Side-chain swaps in a minibinder against a HicB family antitoxin

The starting design is a 67-residue minibinder that lays its first strand alongside a strand of its target, a bacterial HicB family antitoxin from a type II toxin-antitoxin system. All structures and binding outcomes here are computed predictions, and none has been checked by experiment.

Target sequence: MGDQERYDISEVSLKPSLLTVIIFPDSGRYVAKCPELDLATEMDTPHEAVEAIVQMLKEYAEDYHSREEMFARSPNRAHHKPYIDVLLECKTDWDIQELLEIKYGHLHLQPVSTGVA

Starting design: LKKYKGVQLSYDPEEEKINFTKFTGDGKKSSIEEIPGKSIKKVEKLIEKYSKSMRSVLRRQLKEILQ

The predicted pose of the binder on its target:
Amino acid sequence: MGDQERYDISEVSLKPSLLTVIIFPDSGRYVAKCPELDLATEMDTPHEAVEAIVQMLKEYAEDYHSREEMFARSPNRAHHKPYIDVLLECKTDWDIQELLEIKYGHLHLQPVSTGVA
Amino acid sequence: LKKYKGVQLSYDPEEEKINFTKFTGDGKKSSIEEIPGKSIKKVEKLIEKYSKSMRSVLRRQLKEILQ
């Protein structure tokens, strides 16, 4: 009917990830970072940080699309377009989460008391 | 989802500029601040004001994009 058998689907399979999200605690909050697109955000819990980076990906993709001539011609952002095109095809938060490989880590910090002003 | 603070640091080696892009999580367009690449202290000041918890990740990103 509407769901035909054109796809070869096993019971459960892994989908290749497109983007990386690294989540780590910092200063009482959780930071989520996407290095391929140089995005970062923070929330109170790891689950909220995942939700936030997913929304940030949507927001970035929509902004890029709305001002594509600016972003696509910009040398510092033009290479993001293939990722943006895939993100714009996503319809649900799940669709975006399937593109992500989520990694959990920690920060190693050294005291910096004389930083640049 | 509540409002969030999101940021993007990127570097344009041809223009020698750092782009400090801020997201608010309300579906509006991001705001972009372009900083000449030699003005590293200005970028560090923006990082300091932007978020306490993201300072370390943003300083790391700044170091990586300037390598």

Binder V7 and L9 make backbone hydrogen bonds with target A40 and D38. Beside this pairing, binder Y4 rests on target A52, Q55 and M56, and binder F23 covers target L39, M56, E59 and Y60. The binder's second helix brings M54 and V57 against the target's strands, while binder D12, E14, N19 and T21 meet the target loop from P75 to R77. Each trial makes a swap in the baseline, the best design so far, and is compared with it.

Trial 1, L9F, ranks worse. This position in the binder's first strand keeps its backbone hydrogen bond to target D38, but binder M54 leaves target A40 and binder Q61 meets target K33. The larger ring may disturb how the second helix sits.

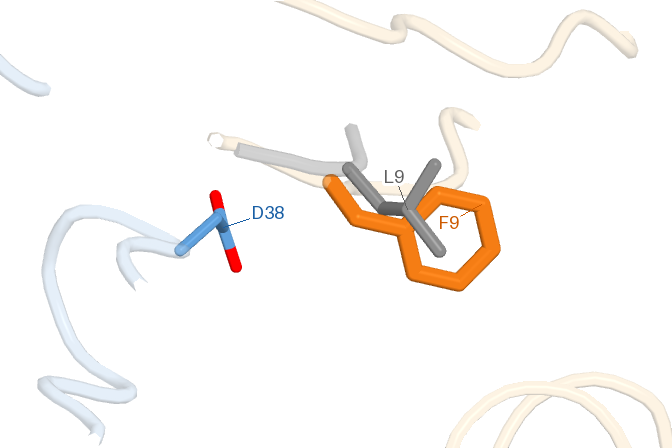
L9F beside target D38, with the old side chain in gray, the new one in orange and the target in blue. Each close-up shows one of several predicted models, with close polar atoms joined by dashes; a bond that most other predictions lack is treated as absent in the text.

Trial 2, Y11F, ranks about the same and is not kept. With or without its hydroxyl, this first-strand ring only grazes target N76. Binder S51 and S53 lose their hydrogen bonds to target E42 at no evident cost.

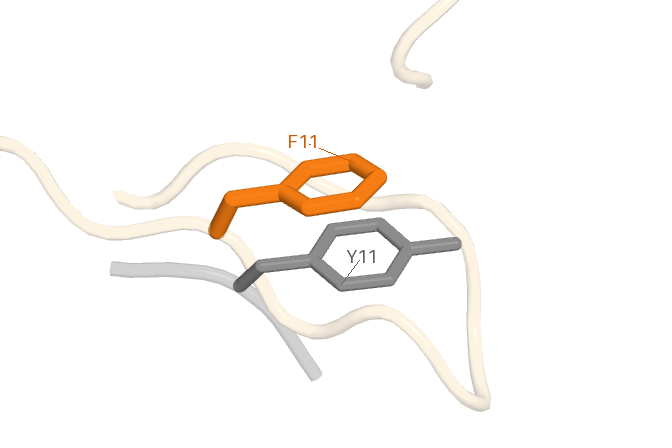
Y11F, with no target residue close enough to draw.

In trial 3, L9Y is predicted to bind worse. The backbone hydrogen bond to target D38 gives way to a faint contact. Both aromatic replacements fall short of leucine, which suggests that a bulky ring fits poorly here.

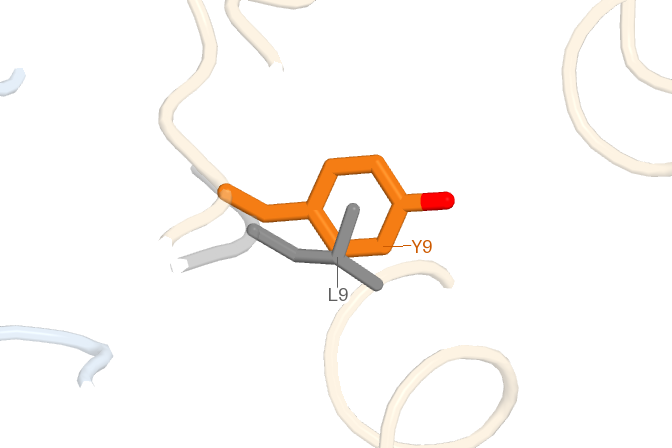
L9Y, with no target residue within drawing range.

Trial 4, K29R, leaves the ranking much as it was, so lysine stays. In its binder loop, lysine lies against target D63 and R67, whereas arginine retains only R67. Either way a positive charge sits near that target arginine, so any repulsion probably persists.

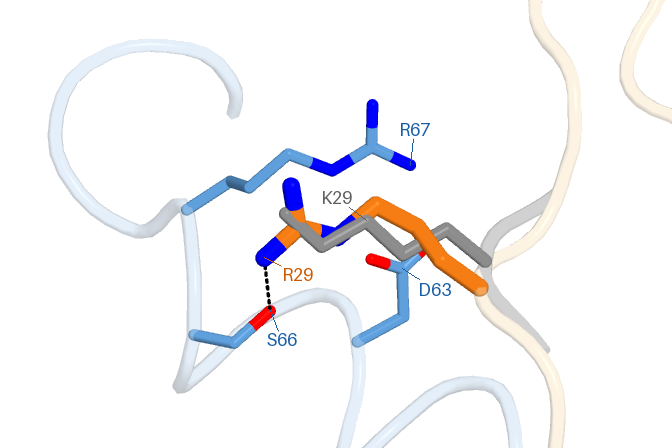
K29R with target D63, S66 and R67.

Trial 5, V7F, comes out about level and is set aside. Phenylalanine preserves valine's strand pairing and packing with target A40. Binder S56 and R60 gain polar contacts with target D26 while binder S51 and S53 lose theirs with target E42, changes that may cancel out.

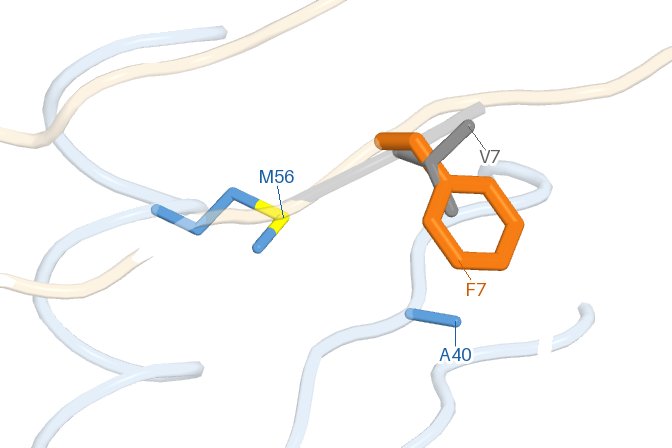
V7F with target A40 and M56.

Trial 6, Y4W, is a predicted gain and becomes the baseline. Tyrosine in this binder loop hydrogen-bonds to target E59 and the backbone of target M56. Tryptophan gives up those bonds, stays against target A52, Q55 and M56, and extends the packing to E59. Binder Q61 also reaches target K33. Broad ring coverage seems to suit this target helix better than a hydroxyl does.

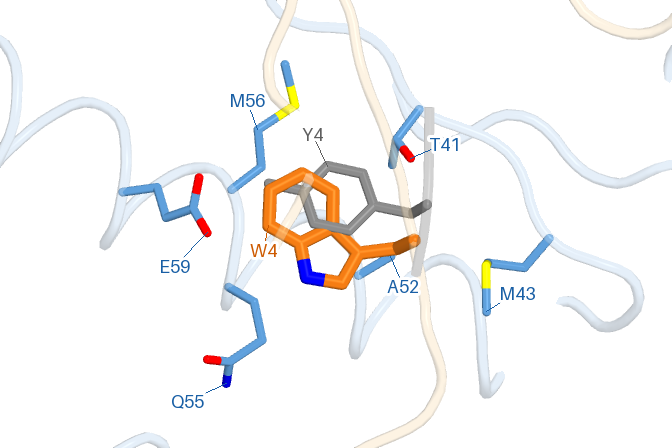
Y4W among target T41, M43, A52, Q55, M56 and E59.

In trial 7, I40V makes no real difference to the ranking and is dropped. The position lies in the binder's first helix, where neither side chain has a lasting contact with the target.

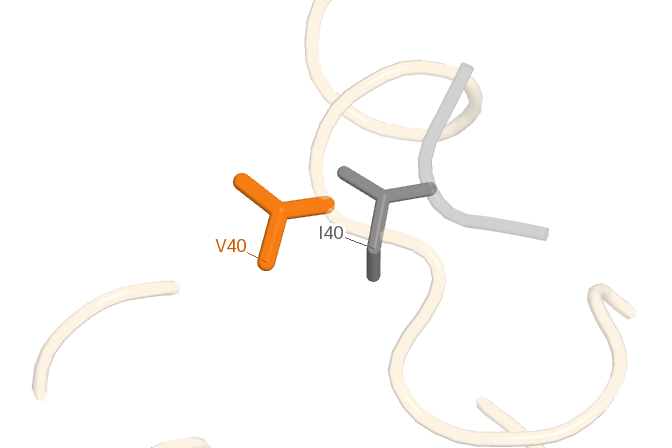
I40V, with no target residue near enough to show.

Trial 8, F23K, is a predicted loss. Phenylalanine on the binder's second strand spans target L39, M56, E59 and Y60, but lysine meets only E59. The binder shifts, and its K2 loses a salt bridge to target E48. A flexible, charged chain is probably poor cover for this largely hydrophobic patch, even with a glutamate at hand.

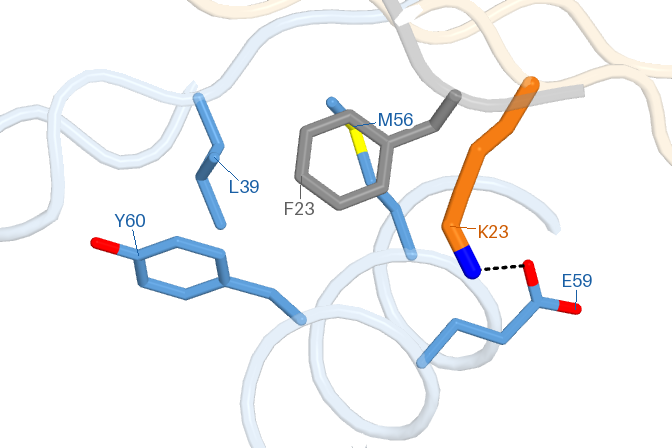
F23K with target L39, M56, E59 and Y60.

Trial 9, K5E, ranks better and joins Y4W in the baseline. This binder loop residue hydrogen-bonds through its backbone to target T41 both before and after, so its own contacts do not explain the result. The binder as a whole moves, however. Its V7 unpairs from target A40, its Q8 trades target L37 and D38 for packing against R77, and its L9 backbone bonds to target N76 and R77. The charge reversal may act by favoring this new seating, although similar loop contacts do not rescue F23K.

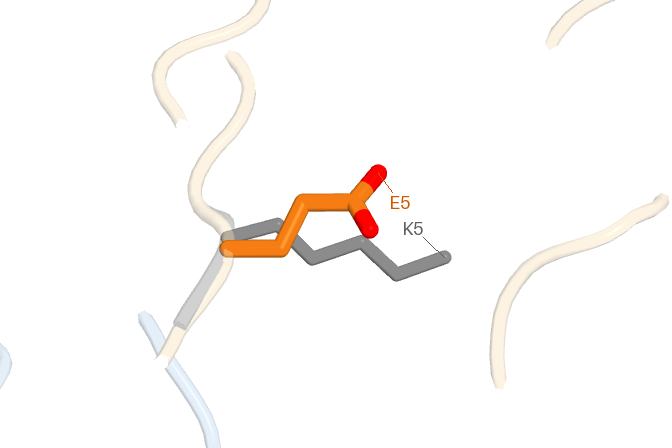
K5E, with no target residue close enough to draw.

With D12N, trial 10 is predicted to bind worse. Aspartate on the binder's first strand rests against target M70, while the neutral asparagine only brushes target P75 and N76. The binder shifts again, restoring the pairing of its V7 with target A40 and losing the bonds from its L9 to the target loop.

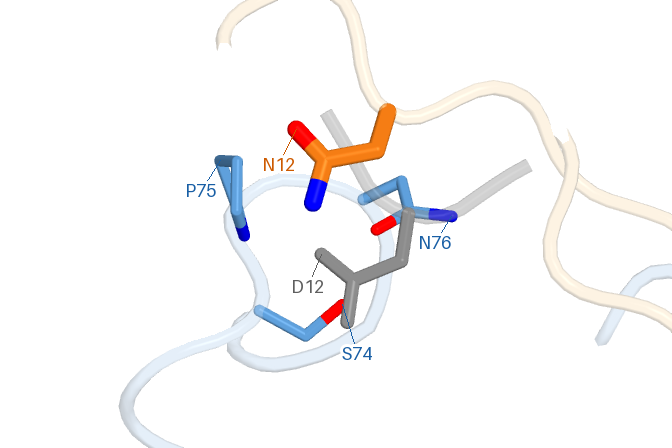
D12N with target S74, P75 and N76, the old binder laid onto the new pose.

Trial 11, D12T, also ranks worse. Threonine gives up target M70 for a glancing contact with target P75, and binder L9 and Y11 lose contacts with the target loop as the pose changes. Both replacements remove a negative charge, which may matter with target R73 nearby.

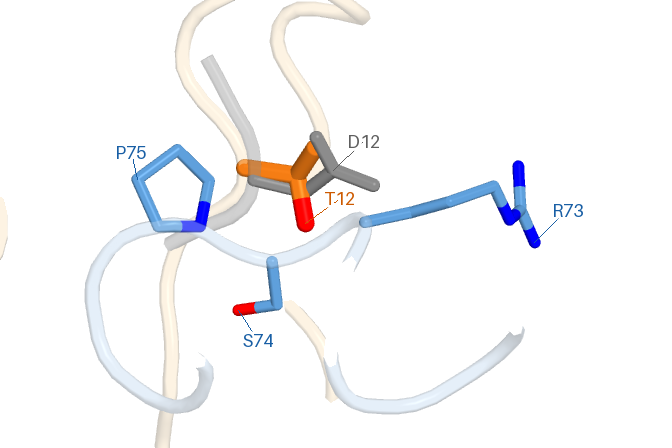
D12T with target R73, S74 and P75, the old binder overlaid on the new pose.

In trial 12, I65A brings a predicted loss. Alanine near the end of the binder's second helix still touches target N76, as isoleucine does, but neighboring binder E64 no longer does so. The larger side chain may help hold this helix end against the loop.

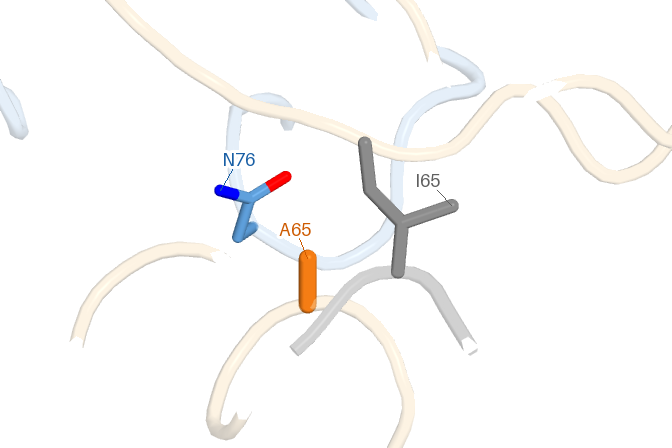
I65A beside target N76.

Trial 13, R60L, ranks worse than the baseline. Arginine on the binder's second helix forms a salt bridge with target D38, despite lying near the positive target K33. Leucine loses the bridge and scarcely reaches K33, and in the shifted pose binder Q8 lets go of target R77. The bridge appears to be worth more than relief from the like charge.

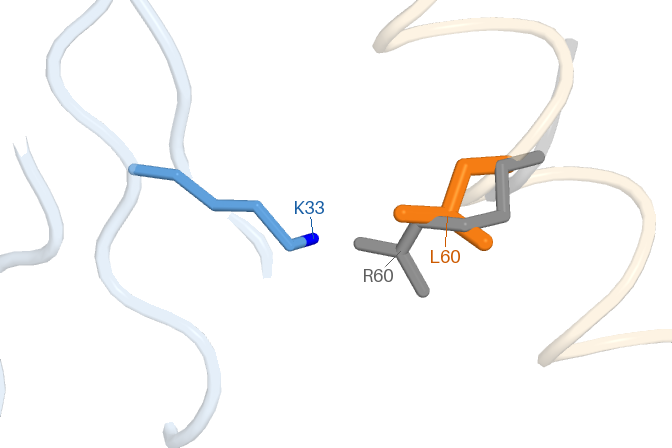
R60L with target K33, the old binder superimposed on the new pose.

Trial 14, P13N, is predicted to bind worse. Proline, in the loop after the binder's first strand, nestles against target R73 and P75, whereas asparagine merely skims target N76. The pose moves, and binder L9 and S10 lose contacts with the target loop. Proline's rigid ring plausibly supplies both a packing surface and a suitable backbone shape.

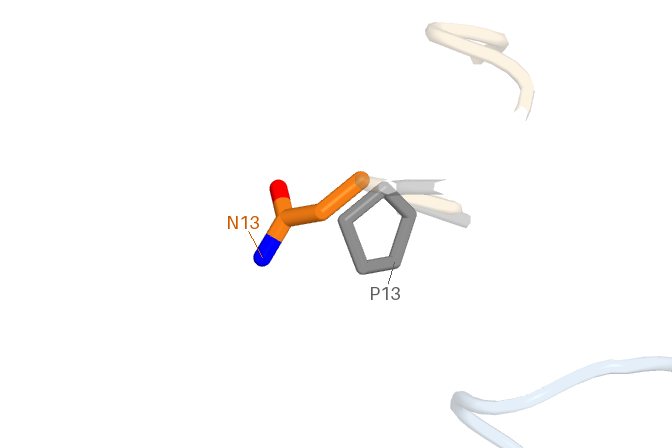
P13N, with the old binder laid onto the new pose and no target residue near enough to draw.

In trial 15, N19I is predicted to bind better and is carried forward. In the baseline, this second-strand asparagine hardly engages target R67 and M70. Isoleucine settles against M70, and matching a hydrophobic side chain to methionine is the likely benefit. Its branched shape also generally suits a strand.

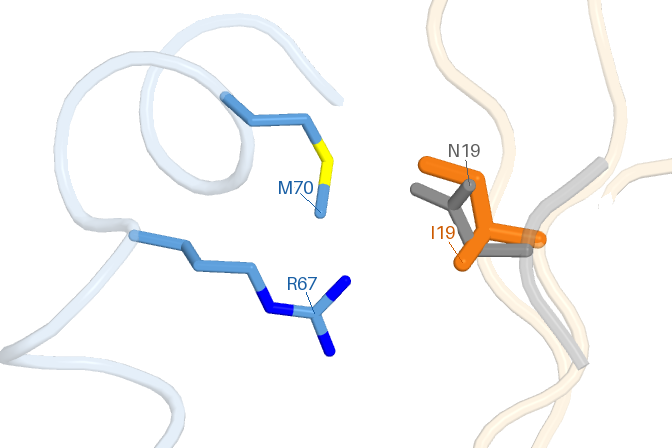
N19I with target R67 and M70.

Trial 16, V57W, ranks worse. Valine on the binder's second helix touches target A40, while tryptophan spreads over target K33, D38, L39 and A40. Binder Q61, however, loses its hydrogen bond to the backbone of target D38, so the added bulk may crowd a useful neighbor.

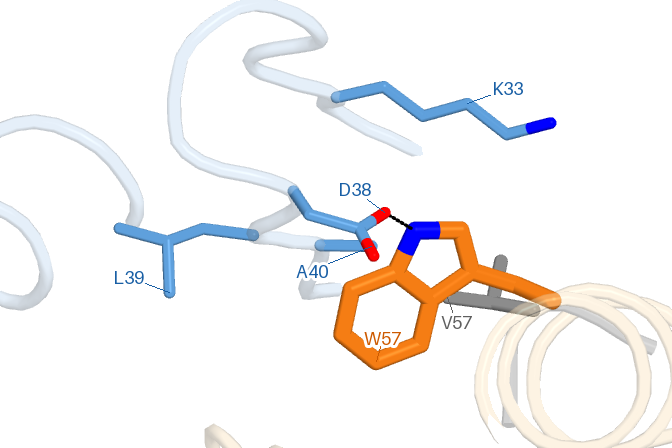
V57W with target K33, D38, L39 and A40.

Trial 17, I32M, roughly ties with the baseline, which stands. Both side chains lie against target R67 from the binder's third strand, and methionine's flexibility adds no new partner.

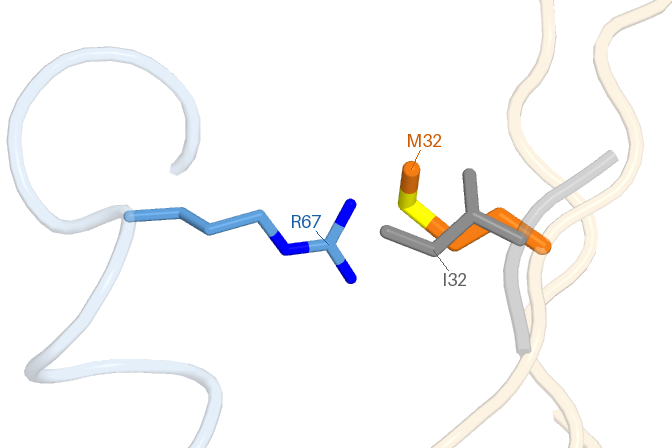
I32M beside target R67.

The best design overall is Y4W/K5E/N19I, which is predicted to bind far better than the start.

Final design: LKKWEGVQLSYDPEEEKIIFTKFTGDGKKSSIEEIPGKSIKKVEKLIEKYSKSMRSVLRRQLKEILQ

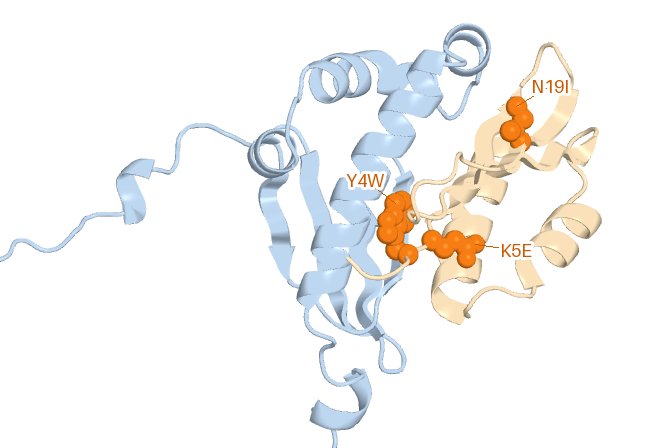
The final complex, with the target in pale blue, the binder in pale orange and the side chains of Y4W/K5E/N19I as orange spheres.

The predictions favor a binder that covers the target helix around M56 with aromatic rings, tryptophan at binder position 4 and phenylalanine at 23, and meets target M70 with a hydrophobic residue such as isoleucine at 19. They also favor glutamate at binder position 5, which accompanies a seating of the first strand along the target loop from S74 to R77. There, binder L9 and Y11 supply backbone hydrogen bonds, P13 supplies packing, and the acidic D12 and E14 form salt bridges with target R73. On the binder's second helix, the preferred residues are a compact valine at 57, arginine at 60 and isoleucine at 65.

The predictions argue against aromatic rings at binder position 9, tryptophan at 57, lysine at 23 and alanine at 65. They likewise disfavor the swaps tried at 12, 13 and 60, each of which restores the starting backbone bond to target A40 while giving up contacts with the target loop.